Student: The target is homoserine dehydrogenase from Nocardiaceae: MEQSFRSPSLHASRFVILVAQFVDRRISADHFSAQFRELERSDSGYLDREISGIVRKLSVDVGAYRGDVNLLGVDYIDAEQLWRASGEAFRDLLTLQSQLLGREAG

The starting antibody Fv, numbered sequentially along each chain, is: VH: QVQLVQSGAEVKKPGASVKVSCKGSGYDFTLTYVHWVRQAPGQRLEWIGEIFPYAALTRYNQKFKGRVTLTVDISASTAYMELSSLRSEDTAVYYCARRILMERELDIWGQGTLVTVSS VL: DVVMTQSPLSLPVTPGEPASISCRSSQSLLDSFPGNGPNWYLQKPGQSPQLLIYGASNRASGVPDRFSGSGSGTDFTLKISRVEAEDVGVYYCMQILQDPTTFGQGTKVEIK

Co-folded model of the target and the binder:
């Protein structure tokens, strides 16, 4: 079934939900990063172009995340840095979704 | 002026259901959680559950398993709590309260809705 | 469930005097969630609860500086440096760090 013109994709909603759980500190950075990569692997190009841009930007941070503090360096980030990047991505996703639904910021 | 305004008092018979509404204003309703808490006469506050309006993502206190349903109407900036199979011990004031995402406090509360369950 | 235990449950006070309310959690709140502790609420007679303190020690907007919170781990305290008549009501501590969210029994503060 082709996605309706005005509906956000089920796959995009899974990214938003996952990011929300992480920024709300309901799941660990390790759990978040693993689940994020799984959702990326299952993405077959169904994401809206603008949503895909936000997800790919966050994907860079997920790929740089390391849970072992002994591996931290110029090219790696820790859980708090990933959390801050994810918070920014979450706000961008919500702002974009609000614009697509025609809802004004309150 | 951020506020939560709830529906009015209800009187129900045992076995019935009740649906309480909670309308948010003065803020972006989709960026915050709505929590539901009740207080039976003379008792402590008791958490019922929460909903994140964007995805209708819910978490429930297992005490109410199978009897409570939380929903939202994003276009109306309104959350709803429905409690079914009412018993006399469900007589309480029911509150909604806001939690800003990434924060850990219920900063704004509704005025409360008295639900009385009596035969 | 995390049990929140308040003491005392009833606290008659004289206006102008200090008051102190204790809250103990059955599990450490710091280990469960970095940087957060219990919240404190005041429920004045006939009103809904209102936030006083969040994260153990941070005053909410508009809350007078006579209210302060402290503590860590499992032991927390709310203090009122000088009680005023408008401070009467029931004070609750609350944790929202582990499911289910839980409240203390409440401490009724009243003018004697």
């Amino acid at each position: 079934m082709e996605q309706s013109f005005r509906s956000p994709s089920l796959h995009a909603s899974r990214f938003v939900i996952l990011v929300a759980q992480f920024v709300d500190r309901r799941i660990s950075a390790d759990h978040f990063s693993a689940q994020f990569r799984e959702l990326e692997r299952s993405d077959s190009g169904y994401l809206d172009r603008e949503i895909s841009g936000i997800v790919r930007k966050l994907s860079v941070d997920v790929g740089a995340y390391r849970g072992d503090v002994n591996l931290l360096g110029v090219d790696y980030i820790d859980a708090e840095q990933l959390w801050r990047a994810s918070g920014e991505a979450f706000r961008d996703l919500l702002t974009l979704q609000s614009q697509l639904l025609g809802r004004e910021a309150g | 002026q951020v506020q939560l305004v709830q529906s009015g008092a209800e009187v129900k018979k045992p076995g019935a259901s009740v649906k309480v509404s909670c309308k948010g204003s003065g803020y972006d309703f989709t960026l915050t959680y709505v929590h539901w808490v009740r207080q039976a006469p003379g008792q402590r506050l008791e958490w019922i559950g929460e909903i994140f309006p964007y995805a209708a993502l819910t978490r429930y206190n297992q005490k109410f398993k199978g009897r409570v349903t939380l929903t939202v109407d994003i276009s109306a900036s309104t959350a709803y709590m429905e409690l079914s199979s009412l018993r006399s011990e469900d007589t309480a004031v029911y509150y909604c309260a806001r939690r800003i995402l990434m924060e850990r406090e219920l900063d704004i509360w509704g005025q409360g809705t008295l639900v009385t369950v009596s035969s | 469930d995390v049990v929140m235990t308040q003491s005392p449950l009833s606290l008659p006070v004289t206006p102008g005097e200090p008051a102190s309310i204790s809250c103990r959690s059955s599990q450490s709140l710091l280990d469960s969630f970095p940087g957060n502790g219990p919240n404190w609420y005041l429920q004045k007679p006939g009103q809904s609860p209102q936030l006083l303190i969040y994260g153990a020690s941070n005053r909410a907007s508009g809350v007078p500086d006579r209210f302060s919170g402290s503590g860590s781990g499992t032991d927390f305290t709310l203090k009122i440096s000088r009680v005023e008549a408008e401070d009467v009501g029931v004070y609750y501590c609350m944790q929202i760090l582990q499911d289910p969210t839980t409240f203390g029994q409440g401490t009724k503060v009243e003018i004697k």

All structures and binding effects here come from computed models of the complex, not from measurements.

What is the expected effect of VH Ala55Trp + Met102Lys? Ala55 rests on target Ile17, and Met102 on target Val23 and Trp83.

Tutor: It is expected to diminish binding, and no reliable bound arrangement emerges. Tryptophan may be too bulky, or lysine's charge may suit a nonpolar patch poorly, but this design cannot separate the two.

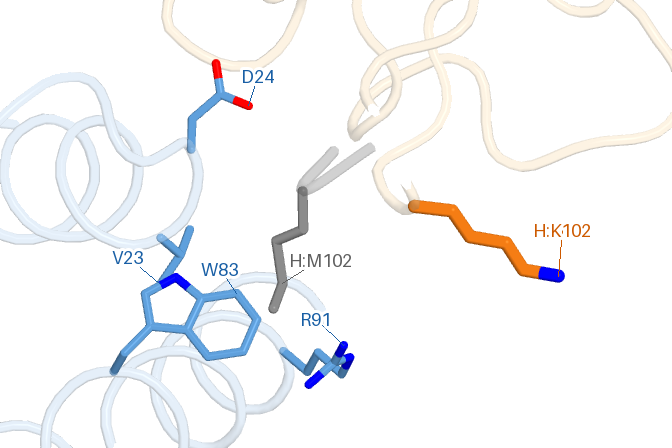
VH Met102Lys is overlaid on the earlier pose, with the old side chain gray, the new one orange, and target Val23, Asp24, Trp83 and Arg91 blue. Each close-up shows one of several predicted models, with close polar atoms joined by dashes; the text follows the consensus of the predictions, so the two can differ.

Student: Can VH Arg59Tyr + Met102Gln out-bind the starting design? Arg59 lies against the likewise positive target Arg26, and Met102 against target Val23 and Trp83.

Tutor: No, the prediction is a tie, so neither change stays. In a shifted pose, Tyr59 still meets Arg26, while Gln102 keeps methionine's partners, adds target Gly87 and hydrogen-bonds to the Trp83 backbone. A flexible, neutral side chain seems acceptable there.

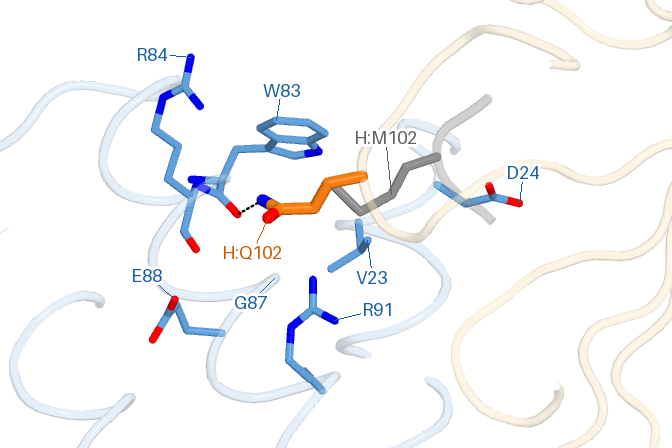
VH Met102Gln appears with target Val23, Trp83 and Gly87.

Student: VH Arg59Asp reverses the charge beside target Arg26. Is binding stronger or weaker?

Tutor: Weaker in the prediction, with no dependable placement of the antibody. An acid looks attractive beside arginine, so the contacts don't explain this. Perhaps aspartate is too short to pack as arginine and tyrosine do.

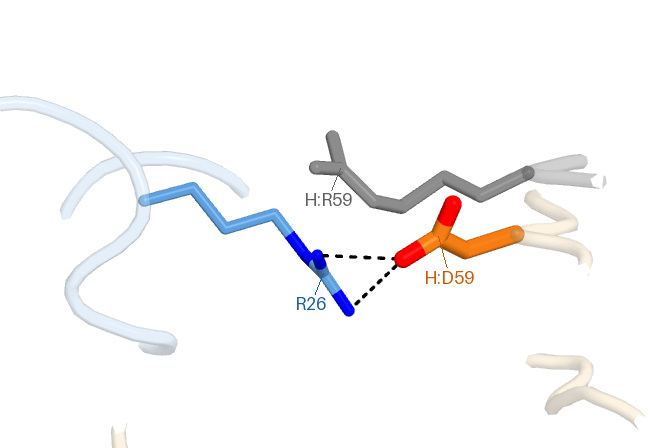
VH Arg59Asp is shown beside target Arg26.

Student: VH Arg104 lies against target Asp24, forming a salt bridge and a hydrogen bond to its backbone. What does Arg104Tyr mean for target engagement?

Tutor: Weaker engagement is predicted, and the complex is uncertain. Tyrosine may give up that hold on Asp24 without finding a substitute in these surroundings.

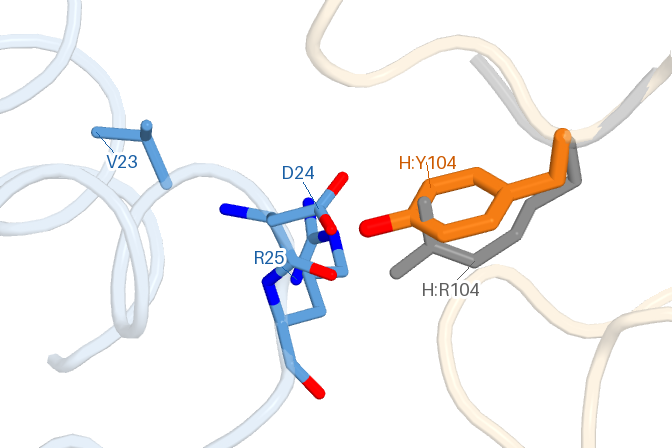
VH Arg104Tyr is laid onto the earlier pose near target Val23, Asp24 and Arg25.

Student: How would VH Tyr27Glu + Tyr33His alter the interaction? Tyr27 has no consistent partner, while Tyr33 touches and hydrogen-bonds to target Asp24.

Tutor: It would weaken it, according to the model, which finds no convincing fit. The shorter histidine may fail to reach Asp24, though replacing Tyr27 could also unsettle CDR-H1.

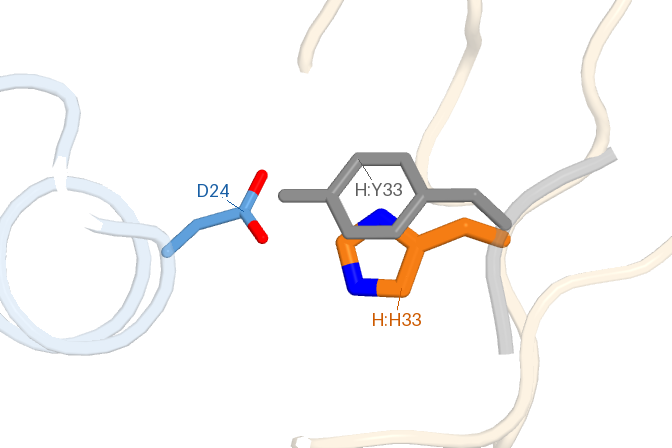
VH Tyr33His is shown with target Asp24.

Student: Suppose VH Glu50Tyr + Arg104His is introduced. Glu50 forms a salt bridge with target Arg26 but sits near the negative target Asp24, Arg104's partner. What happens?

Tutor: Binding is expected to weaken, and there is no trustworthy structure to inspect. Removing charged partners of both Asp24 and Arg26 may cost more than easing the repulsion gains.

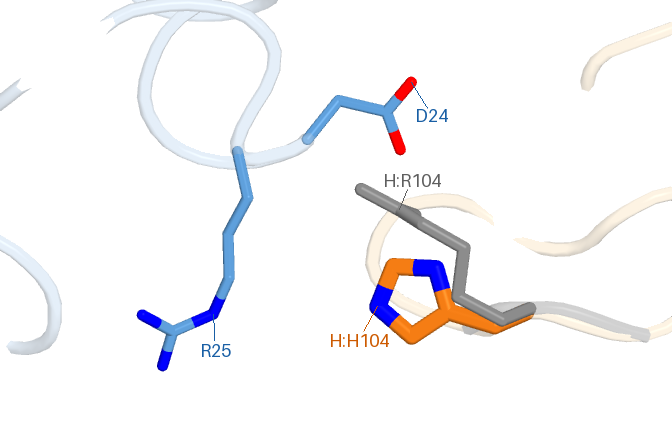
VH Arg104His is superimposed on the earlier pose beside target Asp24 and Arg25.

Student: What should I expect from VH Tyr54Pro + VL Asp99Leu? Tyr54 contacts target Val16, Leu94 and Gln97, hydrogen-bonding to the last, and Asp99 has a salt bridge to target Arg26.

Tutor: Expect diminished binding, with no clear docking position. Leucine cannot keep the salt bridge and proline may distort CDR-H2, so either could be responsible.

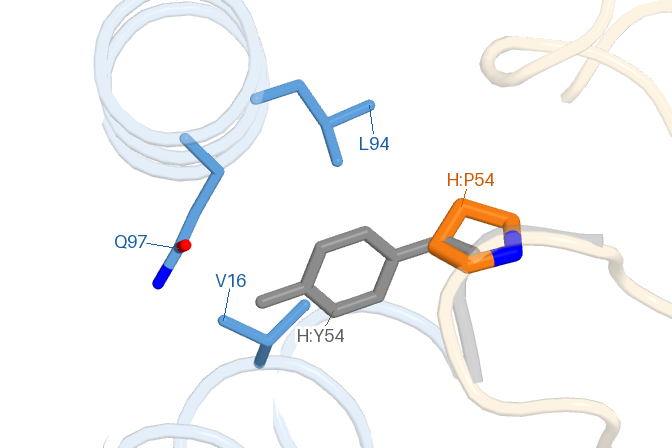
VH Tyr54Pro is placed on the earlier pose with target Val16, Leu94 and Gln97.

Student: Can VH Arg104Lys + VL Phe33Glu beat the starting design? Arg104 holds target Asp24, and Phe33 leans on target Arg25.

Tutor: No, it is predicted to fall short, and its placement is unresolved. Lysine keeps the charge but not arginine's hydrogen-bonding geometry, while glutamate gives up an aromatic face. Matching charges alone is apparently not enough.

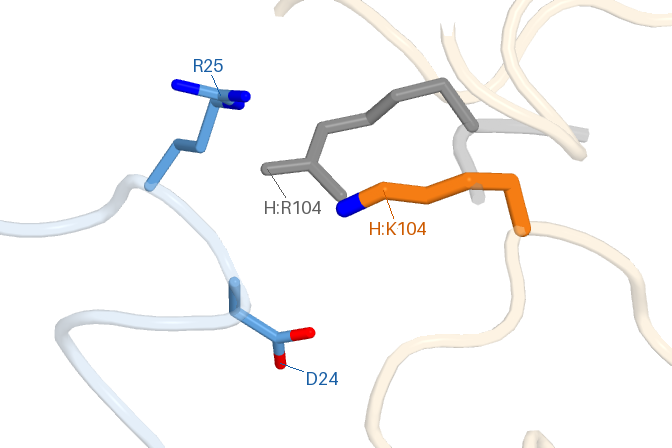
VH Arg104Lys appears beside target Asp24 and Arg25.

Student: VL Ser32Asp alters a CDR-L1 residue with no lasting target contact. Stronger or weaker?

Tutor: Stronger, by prediction, so this becomes the best design so far. Asp32 has no regular partner either, but the antibody shifts. VH Met102 gains a backbone hydrogen bond with target Arg25, VL Phe33 reaches target Phe22, and VH Arg104 leaves target Asp24 to lie against Arg25. The benefit seems indirect, perhaps through loop shape or longer-range attraction, and Arg104's salt bridge is evidently dispensable in this pose.

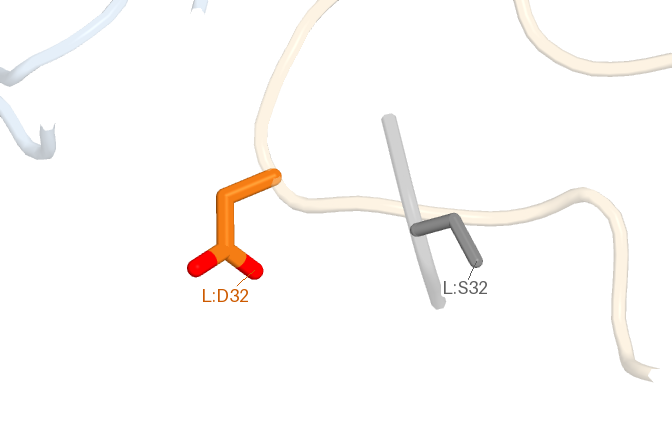
VL Ser32Asp is shown with the old binder laid onto the new pose and no target residue near enough to draw.

Student: With VL Asp32 carried forward, VH Tyr54 touches target Leu94, and VL Phe33 touches target Phe22, Arg25 and Trp83. What does VH Tyr54Asn + VL Phe33Glu do to engagement?

Tutor: Much weaker engagement is predicted, without a credible complex. Both changes put small polar groups where rings met largely nonpolar surfaces. Phe33Glu has now appeared in two losing designs, though never alone.

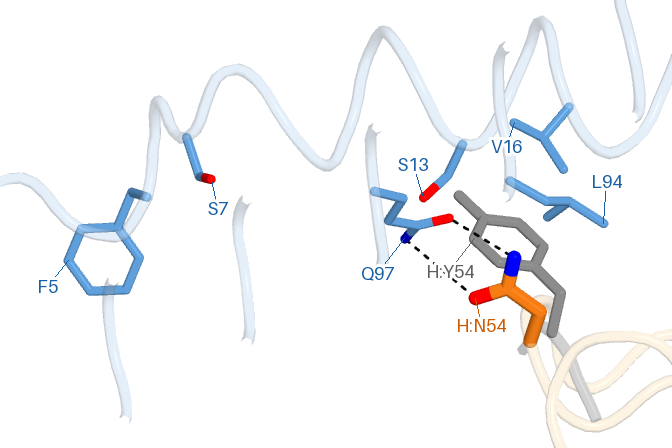
VH Tyr54Asn is drawn with target residues including Val16, Leu94 and Gln97.

Student: VL Pro34 sits against target Glu80 and Trp83 and makes a backbone hydrogen bond with target Arg25. How would Pro34Phe affect the interaction?

Tutor: It would greatly weaken the modelled interaction, leaving no well-defined pose. Proline probably shapes CDR-L1 for a close fit, which a large ring on a freer backbone could spoil.

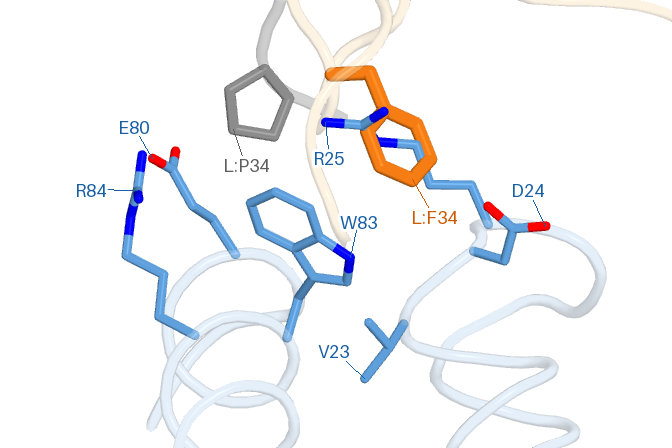
VL Pro34Phe is overlaid on the earlier pose near target Arg25, Glu80 and Trp83.

Student: Suppose the next design carries VH Ala55Met + Arg104Phe. Ala55 now only grazes target Phe5, and Arg104 presses against the similarly charged target Arg25. What happens to binding?

Tutor: It is predicted to improve, making this the best design so far. Met55 reaches target Ser13 and Val16, and Phe104 lies against target Asp24, Arg25 and Trp83. The pose moves, costing some contacts, including VH Met102's hydrogen bond with Arg25. Methionine plausibly fills spare room while phenylalanine swaps repulsion for packing, but neither can take the credit alone. The similar Tyr104 fared poorly in the starting design, so the surroundings may matter.

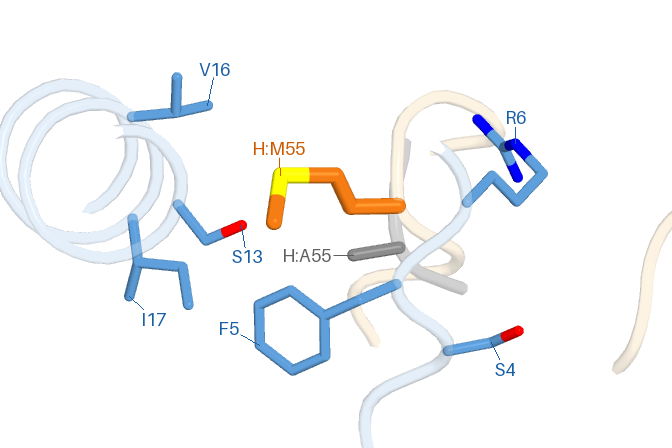
VH Ala55Met is shown near target Phe5, Ser13, Val16 and Ile17.

Student: With both changes kept, VH Tyr54 contacts target Val16, Phe90, Leu94 and Gln97. What is the expected effect of Tyr54Val?

Tutor: Essentially none is expected, so it is not adopted. Val54 keeps only Leu94, which VH Met55 now touches too. That neighbor may compensate for the missing ring.

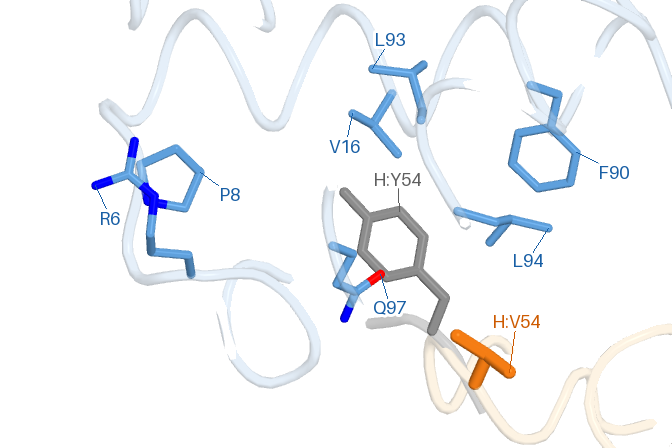
VH Tyr54Val appears among target Val16, Phe90, Leu94 and Gln97.

Student: VH Phe52 rests on target Phe90 and Leu94. Can Phe52Leu out-bind the best design so far?

Tutor: No, it ties in the prediction and is set aside. Leu52 keeps both partners, suggesting that nonpolar bulk is enough without aromaticity. As the pose adjusts, VH Ile74 meets target Leu101, and VH Arg99 is no longer close to the positive target Arg26.

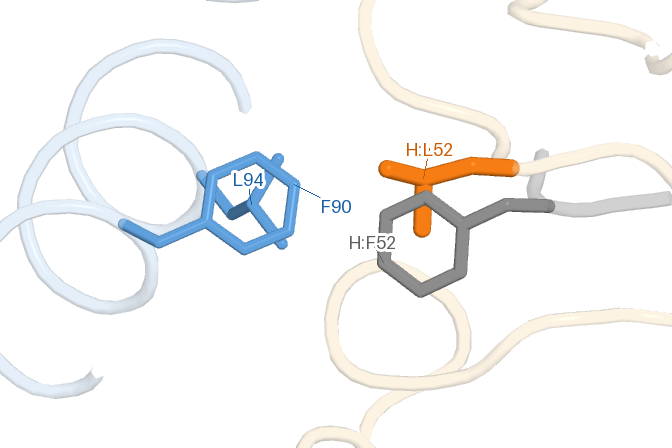
VH Phe52Leu is shown with target Phe90 and Leu94.

Student: Is VH Thr58Ser + Met102His stronger or weaker? Thr58 has no stable target contact, while Met102 fits against target Val23, Trp83 and Gly87.

Tutor: Far weaker, as computed, with no reliable binding mode. A rigid histidine ring may not fit where flexible methionine and, earlier, glutamine do, although a contribution from Ser58 cannot be excluded.

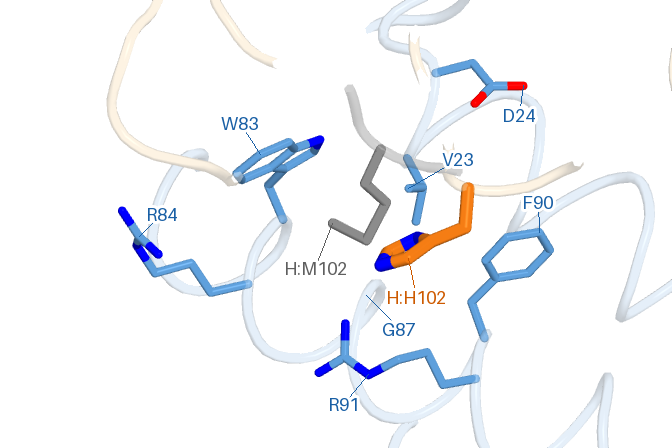
VH Met102His is drawn near target Val23, Trp83 and Gly87.

Student: What follows for engagement if that noncontacting threonine alone is replaced, in VH Thr58Asp?

Tutor: Engagement is predicted to stay about level, so threonine remains. Asp58 finds no consistent partner, though VH Met55 picks up target Phe90. This tolerance hints that histidine is the larger problem in the previous design.

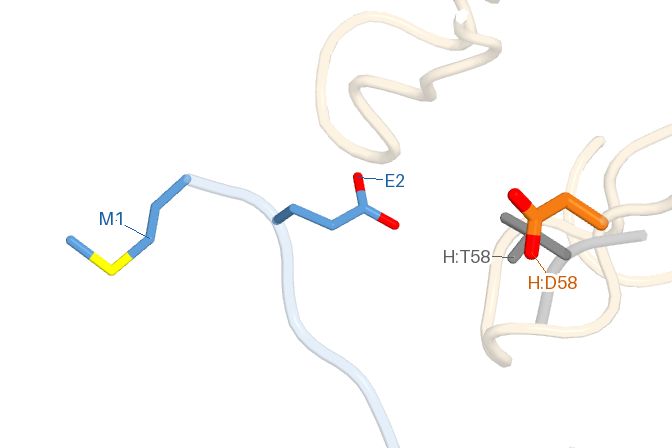
VH Thr58Asp appears with target Met1 and Glu2.

Student: How would VH Tyr54Val + VL Asp99Glu affect the interaction? Tyr54 still covers target Val16, Phe90, Leu94 and Gln97, and Asp99 forms its salt bridge with target Arg26.

Tutor: The model suggests little difference, and neither change is kept. Val54 touches Leu94 and Gln97, and VH Met55 gains Leu94, but Glu99 only brushes Arg26. The longer acid seems less well placed for the salt bridge, though at no clear overall cost.

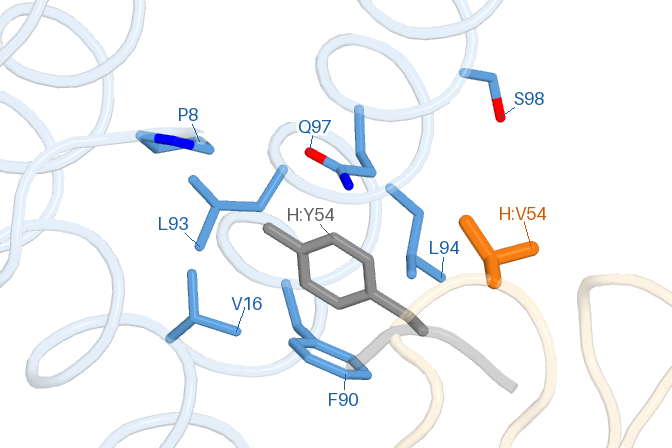
VH Tyr54Val is shown near target Val16, Leu94, Gln97 and Ser98.

Student: Suppose VH Phe52Leu + Tyr54Val go in together. Both rings contact target Phe90 and Leu94, and Tyr54 also meets target Val16 and Gln97. What happens?

Tutor: Predicted binding improves, and both changes are kept. Leu52 holds Phe90 and Leu94, while Val54 meets Leu94, Gln97 and target Ser98. VH Met55 gains Leu94, and VH Arg99 loses its close approach to target Arg26. Each change alone only ties, so the two smaller side chains may together let CDR-H2 settle better against the helix.

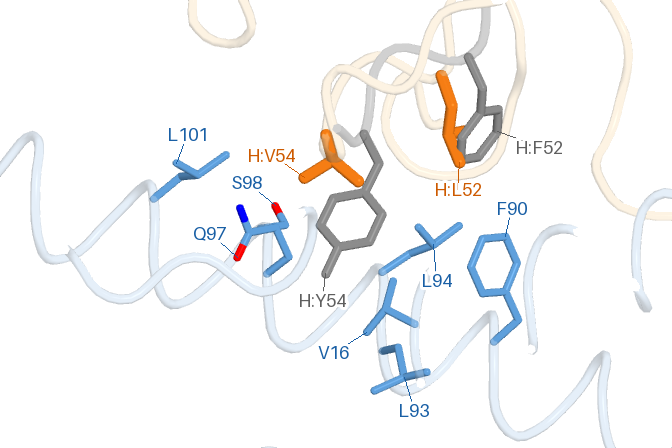
VH Phe52Leu + Tyr54Val is shown with target Phe90, Leu94, Gln97 and Ser98.

Student: Which design is best overall?

Tutor: That one, which is predicted to bind far better than the start and has a confidently modelled interface. It carries VH Phe52Leu + Tyr54Val + Ala55Met + Arg104Phe and VL Ser32Asp: VH: QVQLVQSGAEVKKPGASVKVSCKGSGYDFTLTYVHWVRQAPGQRLEWIGEILPVMALTRYNQKFKGRVTLTVDISASTAYMELSSLRSEDTAVYYCARRILMEFELDIWGQGTLVTVSS VL: DVVMTQSPLSLPVTPGEPASISCRSSQSLLDDFPGNGPNWYLQKPGQSPQLLIYGASNRASGVPDRFSGSGSGTDFTLKISRVEAEDVGVYYCMQILQDPTTFGQGTKVEIK

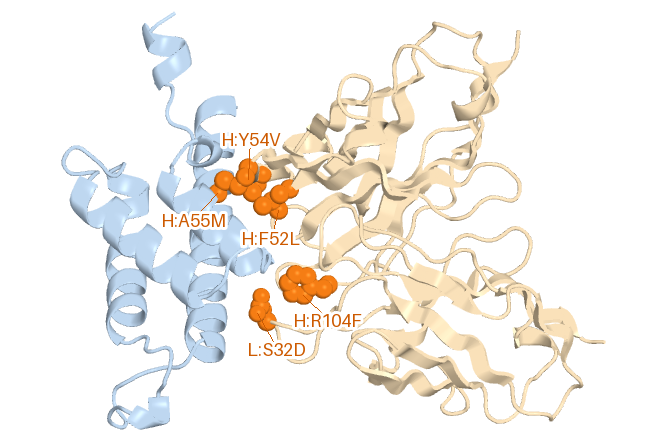
The final complex shows the target in pale blue and the binder in pale orange, with side chains that differ from the start as orange spheres.

Student: What does this target want from a binder?

Tutor: The predictions favor nonpolar side chains along its helices. VH Leu31, Leu52, Val54, Met55 and Leu101 gather around target Leu94, with the smaller residues at 52 and 54 working as a pair. Flexible, uncharged VH Met102 suits the patch at target Val23, Trp83 and Gly87.

Target Asp24 and Arg26 take polar partners: VH Tyr33 and Arg99 for the acid, and VL Asp99 plus a backbone hydrogen bond from VL Leu97 for the arginine. Target Arg25 is met instead by the rings of VH Phe104 and VL Phe33. Nearby, the models favor proline at VL 34 and, apparently indirectly, aspartate at VL 32.

They argue against a bulky replacement for VL Pro34 or aspartate at VH 59. More tentatively, since these come only in paired changes, they disfavor lysine or histidine at VH 102, proline or asparagine at VH 54, glutamate at VL 33, and the loss of VH Tyr33 or the acid at VL 99.